# Substitutions in a nanobody directed at Rpo11

The site on Rpo11, a DNA-directed RNA polymerase subunit from Nitrososphaerota, posed a mixed chemical problem: its strands and neighboring helices displayed hydrophobic side chains among charged and polar groups. A binder had to cover the former without leaving the latter buried and unpaired. All structures and outcomes described here were computational predictions, and none came from an experiment.

Target sequence: MKAELENYKSNEVNLNVSEDISILYIVQHELLNQKEVEFAGVVLKHQLKEDFSFRIVTKKSKPLDVLHKALQSSSDNAVKVKEMIESEINKEKSAGSA

Starting nanobody: QVQLVESGGGLVQPGGSLRLSCAASGFTISDYPTTWVRQAPGKGPEWIATILRSGSTLYDDSTKGRFTISRDNAKNTLYLQMTSLKPEDTALYYCAKGKHKHFFDFYGGDYYRGPGTQVTVSS

This is the structural model for those sequences.
Amino acid sequence: MKAELENYKSNEVNLNVSEDISILYIVQHELLNQKEVEFAGVVLKHQLKEDFSFRIVTKKSKPLDVLHKALQSSSDNAVKVKEMIESEINKEKSAGSA
Amino acid sequence: QVQLVESGGGLVQPGGSLRLSCAASGFTISDYPTTWVRQAPGKGPEWIATILRSGSTLYDDSTKGRFTISRDNAKNTLYLQMTSLKPEDTALYYCAKGKHKHFFDFYGGDYYRGPGTQVTVSS
Repeated sequence: MKAELENYKSNEVNLNVSEDISILYIVQHELLNQKEVEFAGVVLKHQLKEDFSFRIVTKKSKPLDVLHKALQSSSDNAVKVKEMIESEINKEKSAGSA
Repeated sequence: QVQLVESGGGLVQPGGSLRLSCAASGFTISDYPTTWVRQAPGKGPEWIATILRSGSTLYDDSTKGRFTISRDNAKNTLYLQMTSLKPEDTALYYCAKGKHKHFFDFYGGDYYRGPGTQVTVSS
């Protein structure tokens, strides 16, 4: 996955992402939970190239700060899911050996 | 019912200017992000600019500095002022209204749009 950050204004950044749009939707969900986020959206530049523009606009906070917080929350959620799945795998190993 | 009707397209020489209009009905234009999109034959849709509820404006890099999005809330109308037009700007231009007040899902195609107005830039 390739990602490139562009600062447009004190309250606006753009993230150019190639390859997979799914991570952008996950991050967008976490961004929209923050009151300081006025807009978070994916803009398709070239569908055949899978080249996406992800725009973040804040009210007053620095866009990179809100993005970092959203990324951290997304990562924490992924770890939580991983731990739940590992628990179930361990239960199946125990059940299968019996 | 939501309706969007574009106008102001036409034939223009390279370097020329056009102003597109999008008359909105069925919703208050200042309550939602509203967007200009273009589509050339045989290509996917291409985002140009969005104006937010606050009045803040967002632009794609390829047209930034040449195109300006604005609106007139009293007329419930969205505008796109285009300058320094190039042959590669030739496309069907349409306006779009997202279904949400804080984001616009352009990729999913989950938005209202008009039939568009043709802009042709002949070299």

Residues were numbered sequentially along each chain, not by an antibody scheme. Initially, the binder's CDR2 lay against target Glu38, Phe39 and Val57, while an aromatic stretch of CDR3 reached target Tyr25, Leu32, Phe39 and Leu44. Each variant was made from and compared with the reference, meaning the best design up to that point.

## L52Y

L52Y in CDR2 was computed to be unfavorable. Binder Leu52 had rested against target Glu38, Phe39 and Val57, and with tyrosine no reliable binding mode emerged. The larger, more polar side chain may have suited this patch poorly.

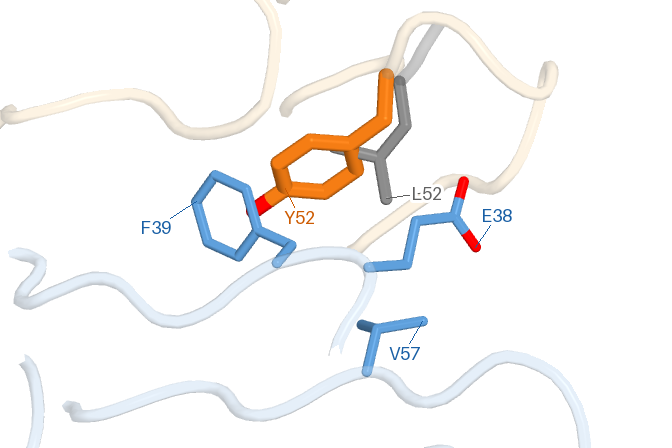
L52Y, overlaid on the reference pose beside target Glu38, Phe39 and Val57, with the old side chain gray, the new one orange and target residues blue. Dashes in these pictures mark polar contacts in a single prediction; the description keeps to bonds found in a majority of the models.

## L58R/F103I

The pair L58R/F103I was computed to be unfavorable. Binder Leu58 had covered target Phe39 and Val57, and binder Phe103 had met target Leu32. The variant could not be placed with confidence, and disturbing either hydrophobic contact could have been responsible.

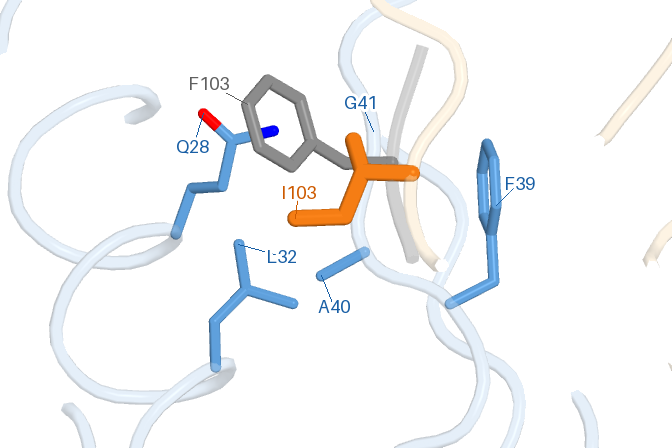
F103I, overlaid on the reference pose near target Gln28, Leu32 and Phe39.

## H102R

H102R in CDR3 was computed to be strongly favorable and became the reference. The histidine had only grazed the target. Arginine donated hydrogen bonds to the backbone of target Leu32, Gln34 and Val37 and lay against Leu32 and Glu38, while its main chain paired with target Ala40. A long side chain with a cationic tip apparently reached carbonyls that histidine could not.

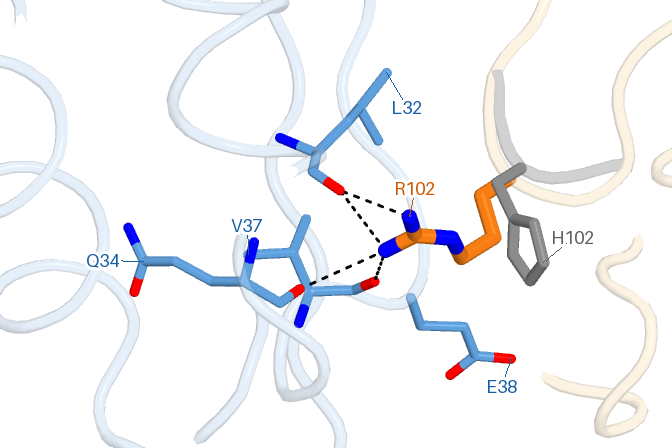
H102R with target Leu32, Gln34, Val37 and Glu38.

## T57N

Predicted binding was essentially unchanged by T57N in CDR2, which was not kept. A backbone hydrogen bond to target Lys9 gave way to marginal contact, suggesting that it had contributed little.

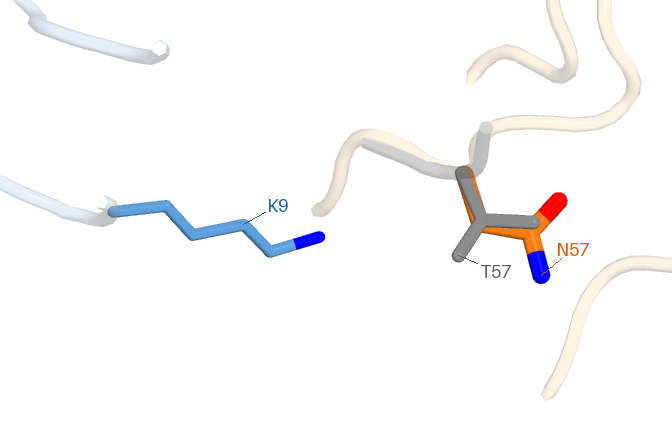
T57N beside target Lys9.

## G108W

G108W in CDR3 was computed to be neutral and was set aside. Glycine had scarcely reached target Tyr25, whereas tryptophan lay against it and formed a hydrogen bond. The contacts did not explain the absence of a gain.

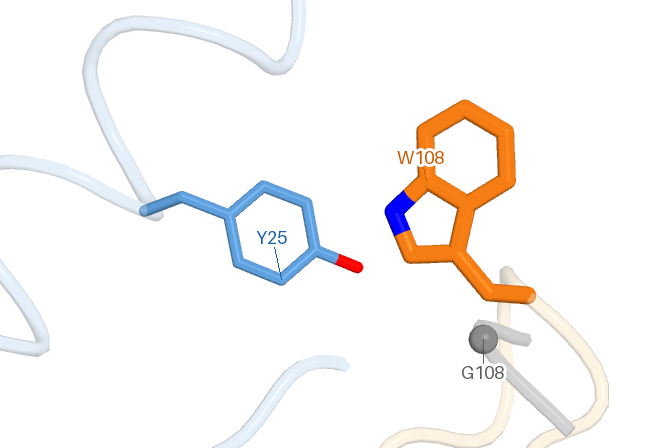
G108W beside target Tyr25.

## F104H/D105Y

Together, F104H/D105Y were computed to be strongly unfavorable. Binder His104 still met target Phe39, but with a more polar ring, and binder Tyr105 replaced aspartate's hydrogen bond to target Tyr25 with packing. Burial of histidine or the bulk of tyrosine could have carried the cost.

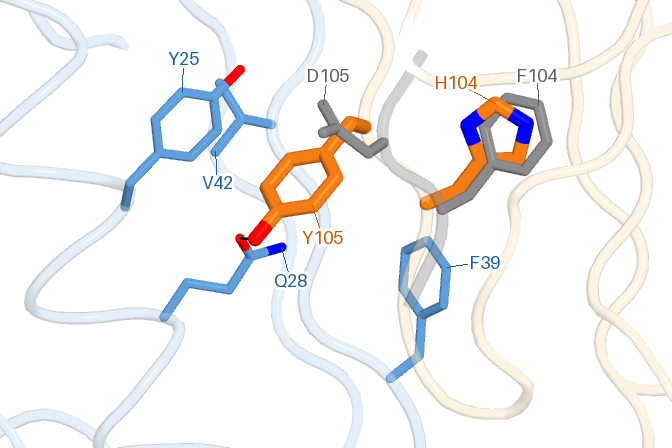
F104H/D105Y with target Tyr25, Gln28, Phe39 and Val42.

## R102K/Y107W

R102K/Y107W made no appreciable computed difference, and the reference stood. Lysine reproduced arginine's contacts. Binder Trp107 stayed against target Leu44 and Lys45 but lost tyrosine's contact with Val42 and its hydrogen bond to the Lys45 backbone. The bond from binder Asp105 to target Tyr25 also disappeared.

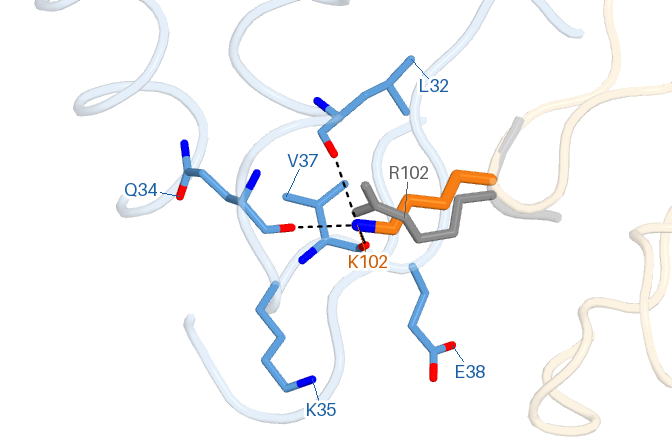
R102K with target Leu32, Gln34, Val37 and Glu38.

## L52Y/F103Y

The computed effect of L52Y/F103Y was strongly unfavorable. Binder Leu52 had contacted target Glu38, Phe39 and Val57, and binder Phe103 had contacted target Gln28 and Leu32, but the variant had no dependable pose. L52Y had already been unfavorable alone in the starting design, so the share due to F103Y was uncertain.

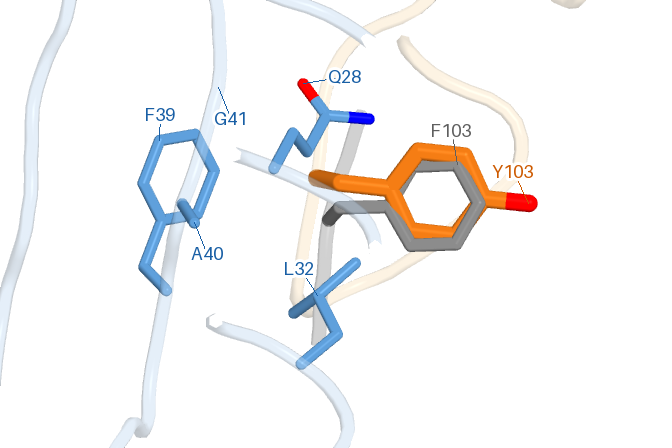
F103Y near target Gln28, Leu32 and Phe39.

## Y107Q

Y107Q was neutral in the prediction and was not adopted. Glutamine gave up tyrosine's contacts with target Val42, Leu44 and Lys45 and settled against Ile21 and Phe52. An aromatic ring therefore seemed dispensable here.

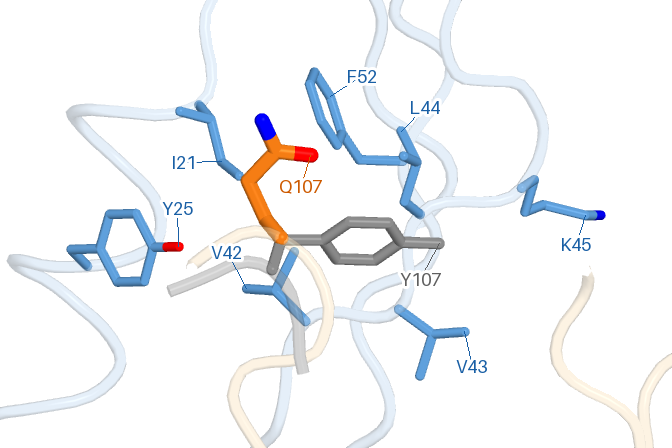
Y107Q among target Ile21, Val42, Leu44, Lys45 and Phe52.

## L52K

L52K was computed to be strongly unfavorable. No credible complex was obtained once leucine was removed from target Glu38, Phe39 and Val57. Despite the nearby glutamate, this patch appeared to prefer a compact hydrophobic side chain to either lysine or tyrosine.

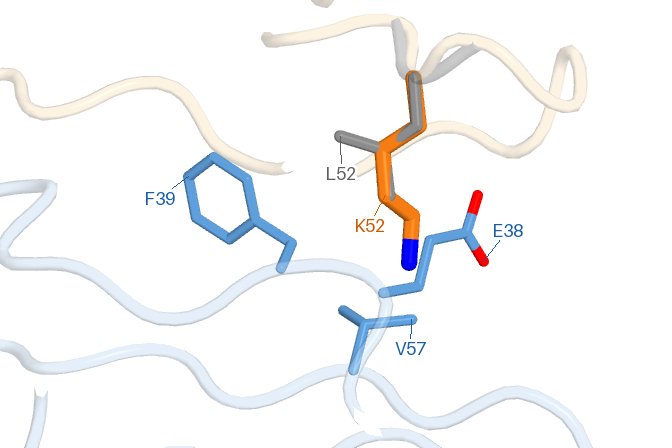
L52K, overlaid on the reference pose beside target Glu38, Phe39 and Val57.

## R102N

For R102N, the computed outcome was unfavorable. Asparagine retained contact with target Leu32 and main-chain pairing with Ala40, but lost the hydrogen bonds to the Leu32, Gln34 and Val37 backbone and the contact with Glu38. It was probably too short, and it lacked the positive charge.

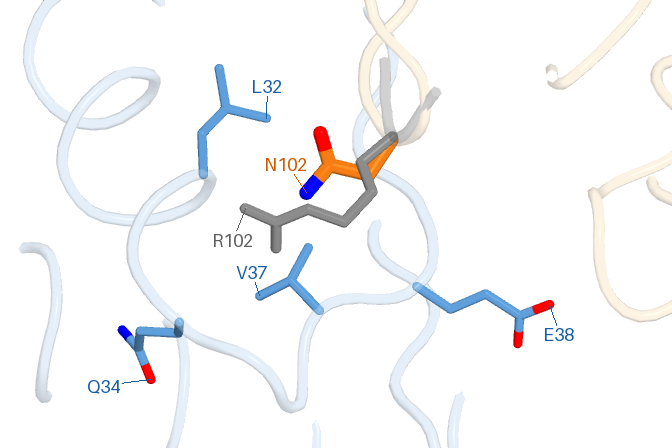
R102N with target Leu32, Gln34, Val37 and Glu38.

## R102K

R102K alone was computed to be about equivalent to the reference, so arginine stayed. Lysine bonded to the same backbone groups of target Leu32, Gln34 and Val37, supporting the inference that reach and charge mattered more than the guanidinium group itself.

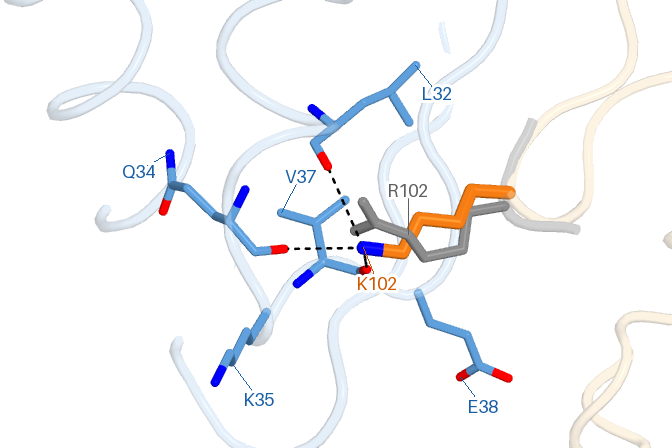
R102K beside target Leu32, Gln34, Lys35, Val37 and Glu38.

## P33K

In CDR1, P33K was computed to be strongly unfavorable. Proline had leaned on target Phe39, and the variant's placement was uncertain. Lysine may have forced a charge against the ring or altered the loop's shape.

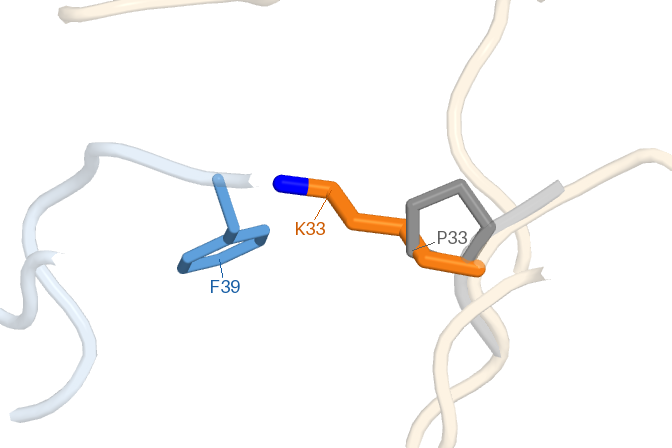
P33K, overlaid on the reference pose beside target Phe39.

## F103L/F104L

F103L/F104L gave an unfavorable prediction. Binder Leu103 preserved contact with target Gln28 and Leu32, while binder Leu104 remained on target Phe39 and added a main-chain hydrogen bond with Val42. These contacts did not account for the decline.

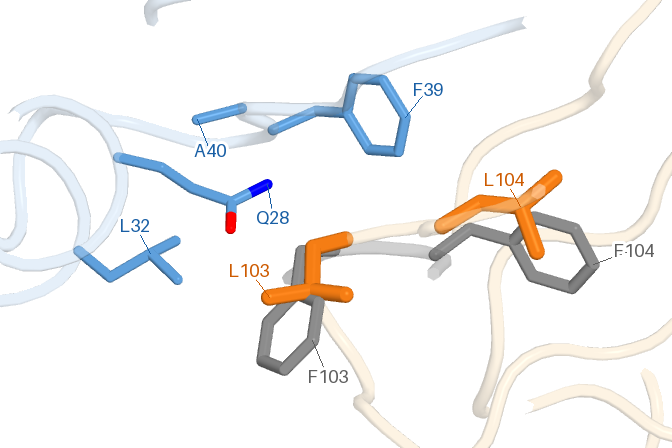
F103L/F104L with target Gln28, Leu32, Phe39 and Ala40.

## F103S/F106L

F103S/F106L was computed to be favorable, and both substitutions joined H102R in the reference. Serine surrendered most of the contact with target Gln28 and Leu32, while binder His100 now met that leucine. Binder Phe106 had only brushed target Val42 and Val43, whereas the binder's Leu106 and Phe104 both formed main-chain hydrogen bonds with Val42. Closer pairing with this strand may have supplied the gain, although neither substitution was tested alone.

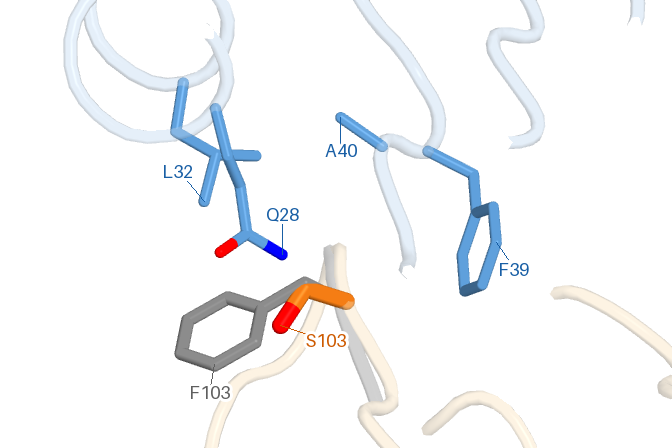
F103S near target Gln28, Leu32, Phe39 and Ala40.

## F104W/D105M

The combination F104W/D105M was computed to be unfavorable. Tryptophan kept phenylalanine's interactions and also reached target Val43. Methionine lay against target Tyr25 and Val42 but lacked aspartate's hydrogen bond to Tyr25. The added nonpolar contact apparently did not offset the extra bulk or lost polarity.

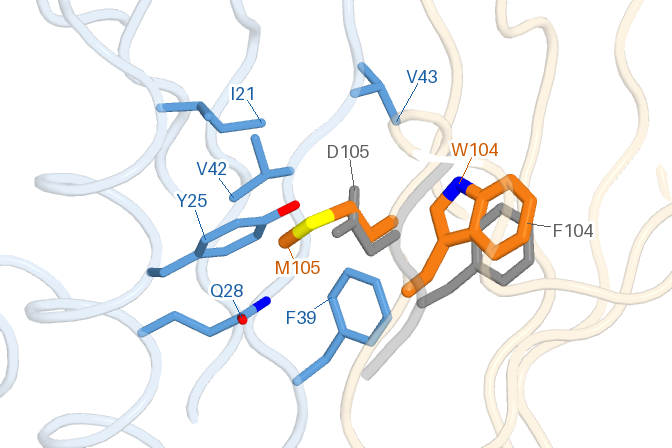
F104W/D105M with target Tyr25, Phe39, Val42 and Val43.

## S54M/F104D

No clear computed change followed S54M/F104D, and the reference was retained. Methionine traded serine's hydrogen bond to target Glu38 for packing. Binder Asp104 stayed on target Phe39 and formed a salt bridge with target Arg55, while binder Arg53 paired with target Glu38. These gains may have balanced the loss of backbone hydrogen bonds at binder positions 59, 104 and 106.

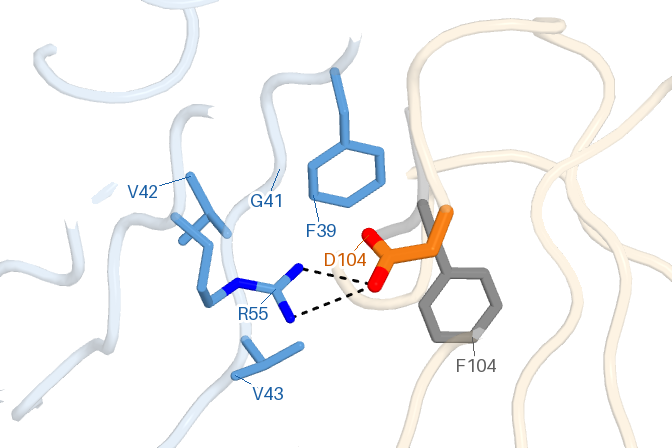
F104D with target Phe39, Val42 and Arg55.

## S103W/D105L

S103W/D105L was computed to be unfavorable. Tryptophan covered target Leu32, which binder His100 no longer contacted. Leucine rested on target Tyr25 and Val42 without aspartate's hydrogen bond. As with tyrosine and methionine, a larger, more hydrophobic residue at binder position 105 accompanied a decline, though never in isolation.

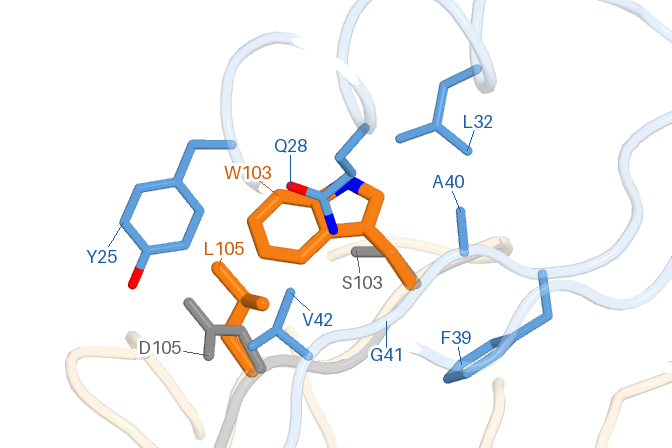
S103W/D105L with target Tyr25, Gln28, Leu32 and Val42.

## S103R/D105N

S103R/D105N was computed to be favorable and was carried forward. Arginine lay along target Gln28 and Leu32, which serine had hardly reached. Asparagine exchanged aspartate's interactions with target Tyr25 for hydrogen bonds to Gln28 and the Val42 backbone, plausibly because an amide can donate as well as accept. Elsewhere, binder Asp60 gained a salt bridge to target Lys45, while binder Asp61 and His100 lost their respective contacts with target Tyr8 and Leu32. The two substitutions' contributions were not separated.

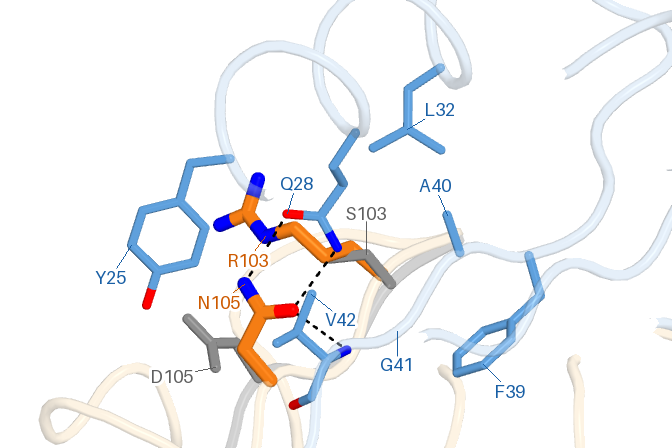
S103R/D105N with target Tyr25, Gln28, Leu32 and Val42.

## The final design and the target's preferences

The best design carried H102R/F103R/D105N/F106L. It was computed to be far more favorable than the start, with a confidently modelled interface.

Final sequence: QVQLVESGGGLVQPGGSLRLSCAASGFTISDYPTTWVRQAPGKGPEWIATILRSGSTLYDDSTKGRFTISRDNAKNTLYLQMTSLKPEDTALYYCAKGKHKRRFNLYGGDYYRGPGTQVTVSS

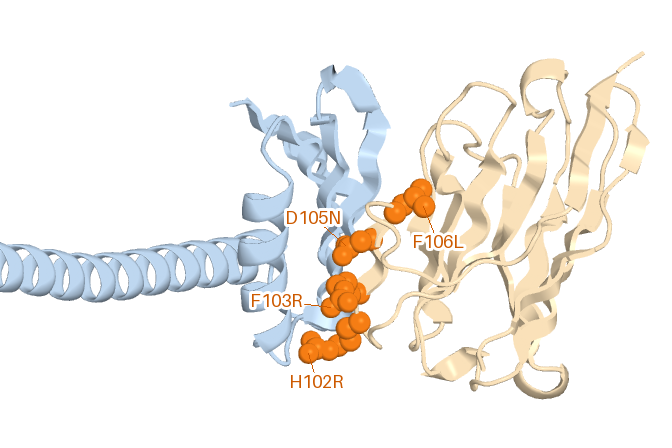
The final complex, with the target pale blue, the binder pale orange and side chains that differ from the start as orange spheres.

The predictions most clearly favored a long cationic side chain, arginine or lysine, at binder position 102 to engage the backbone of target Leu32, Gln34 and Val37. They also favored hydrophobic cover for target Phe39, supplied by binder Pro33, Leu52, Leu58 and Phe104, although aspartate at 104 was tolerated alongside S54M. Paired substitutions supported serine or arginine at binder position 103, a small polar residue such as asparagine at 105, and leucine at 106, with the CDR3 main chain bonded to target Val42 and Leu44. Binder positions 57, 107 and 108 accepted the changes tried without benefit.

The predictions argued against lysine at binder position 33, lysine or tyrosine at 52, a short neutral residue at 102 and, less certainly, hydrophobic bulk at 105. Overall, they favored preserving the existing hydrophobic patch and satisfying the target's exposed backbone over simply adding larger nonpolar side chains.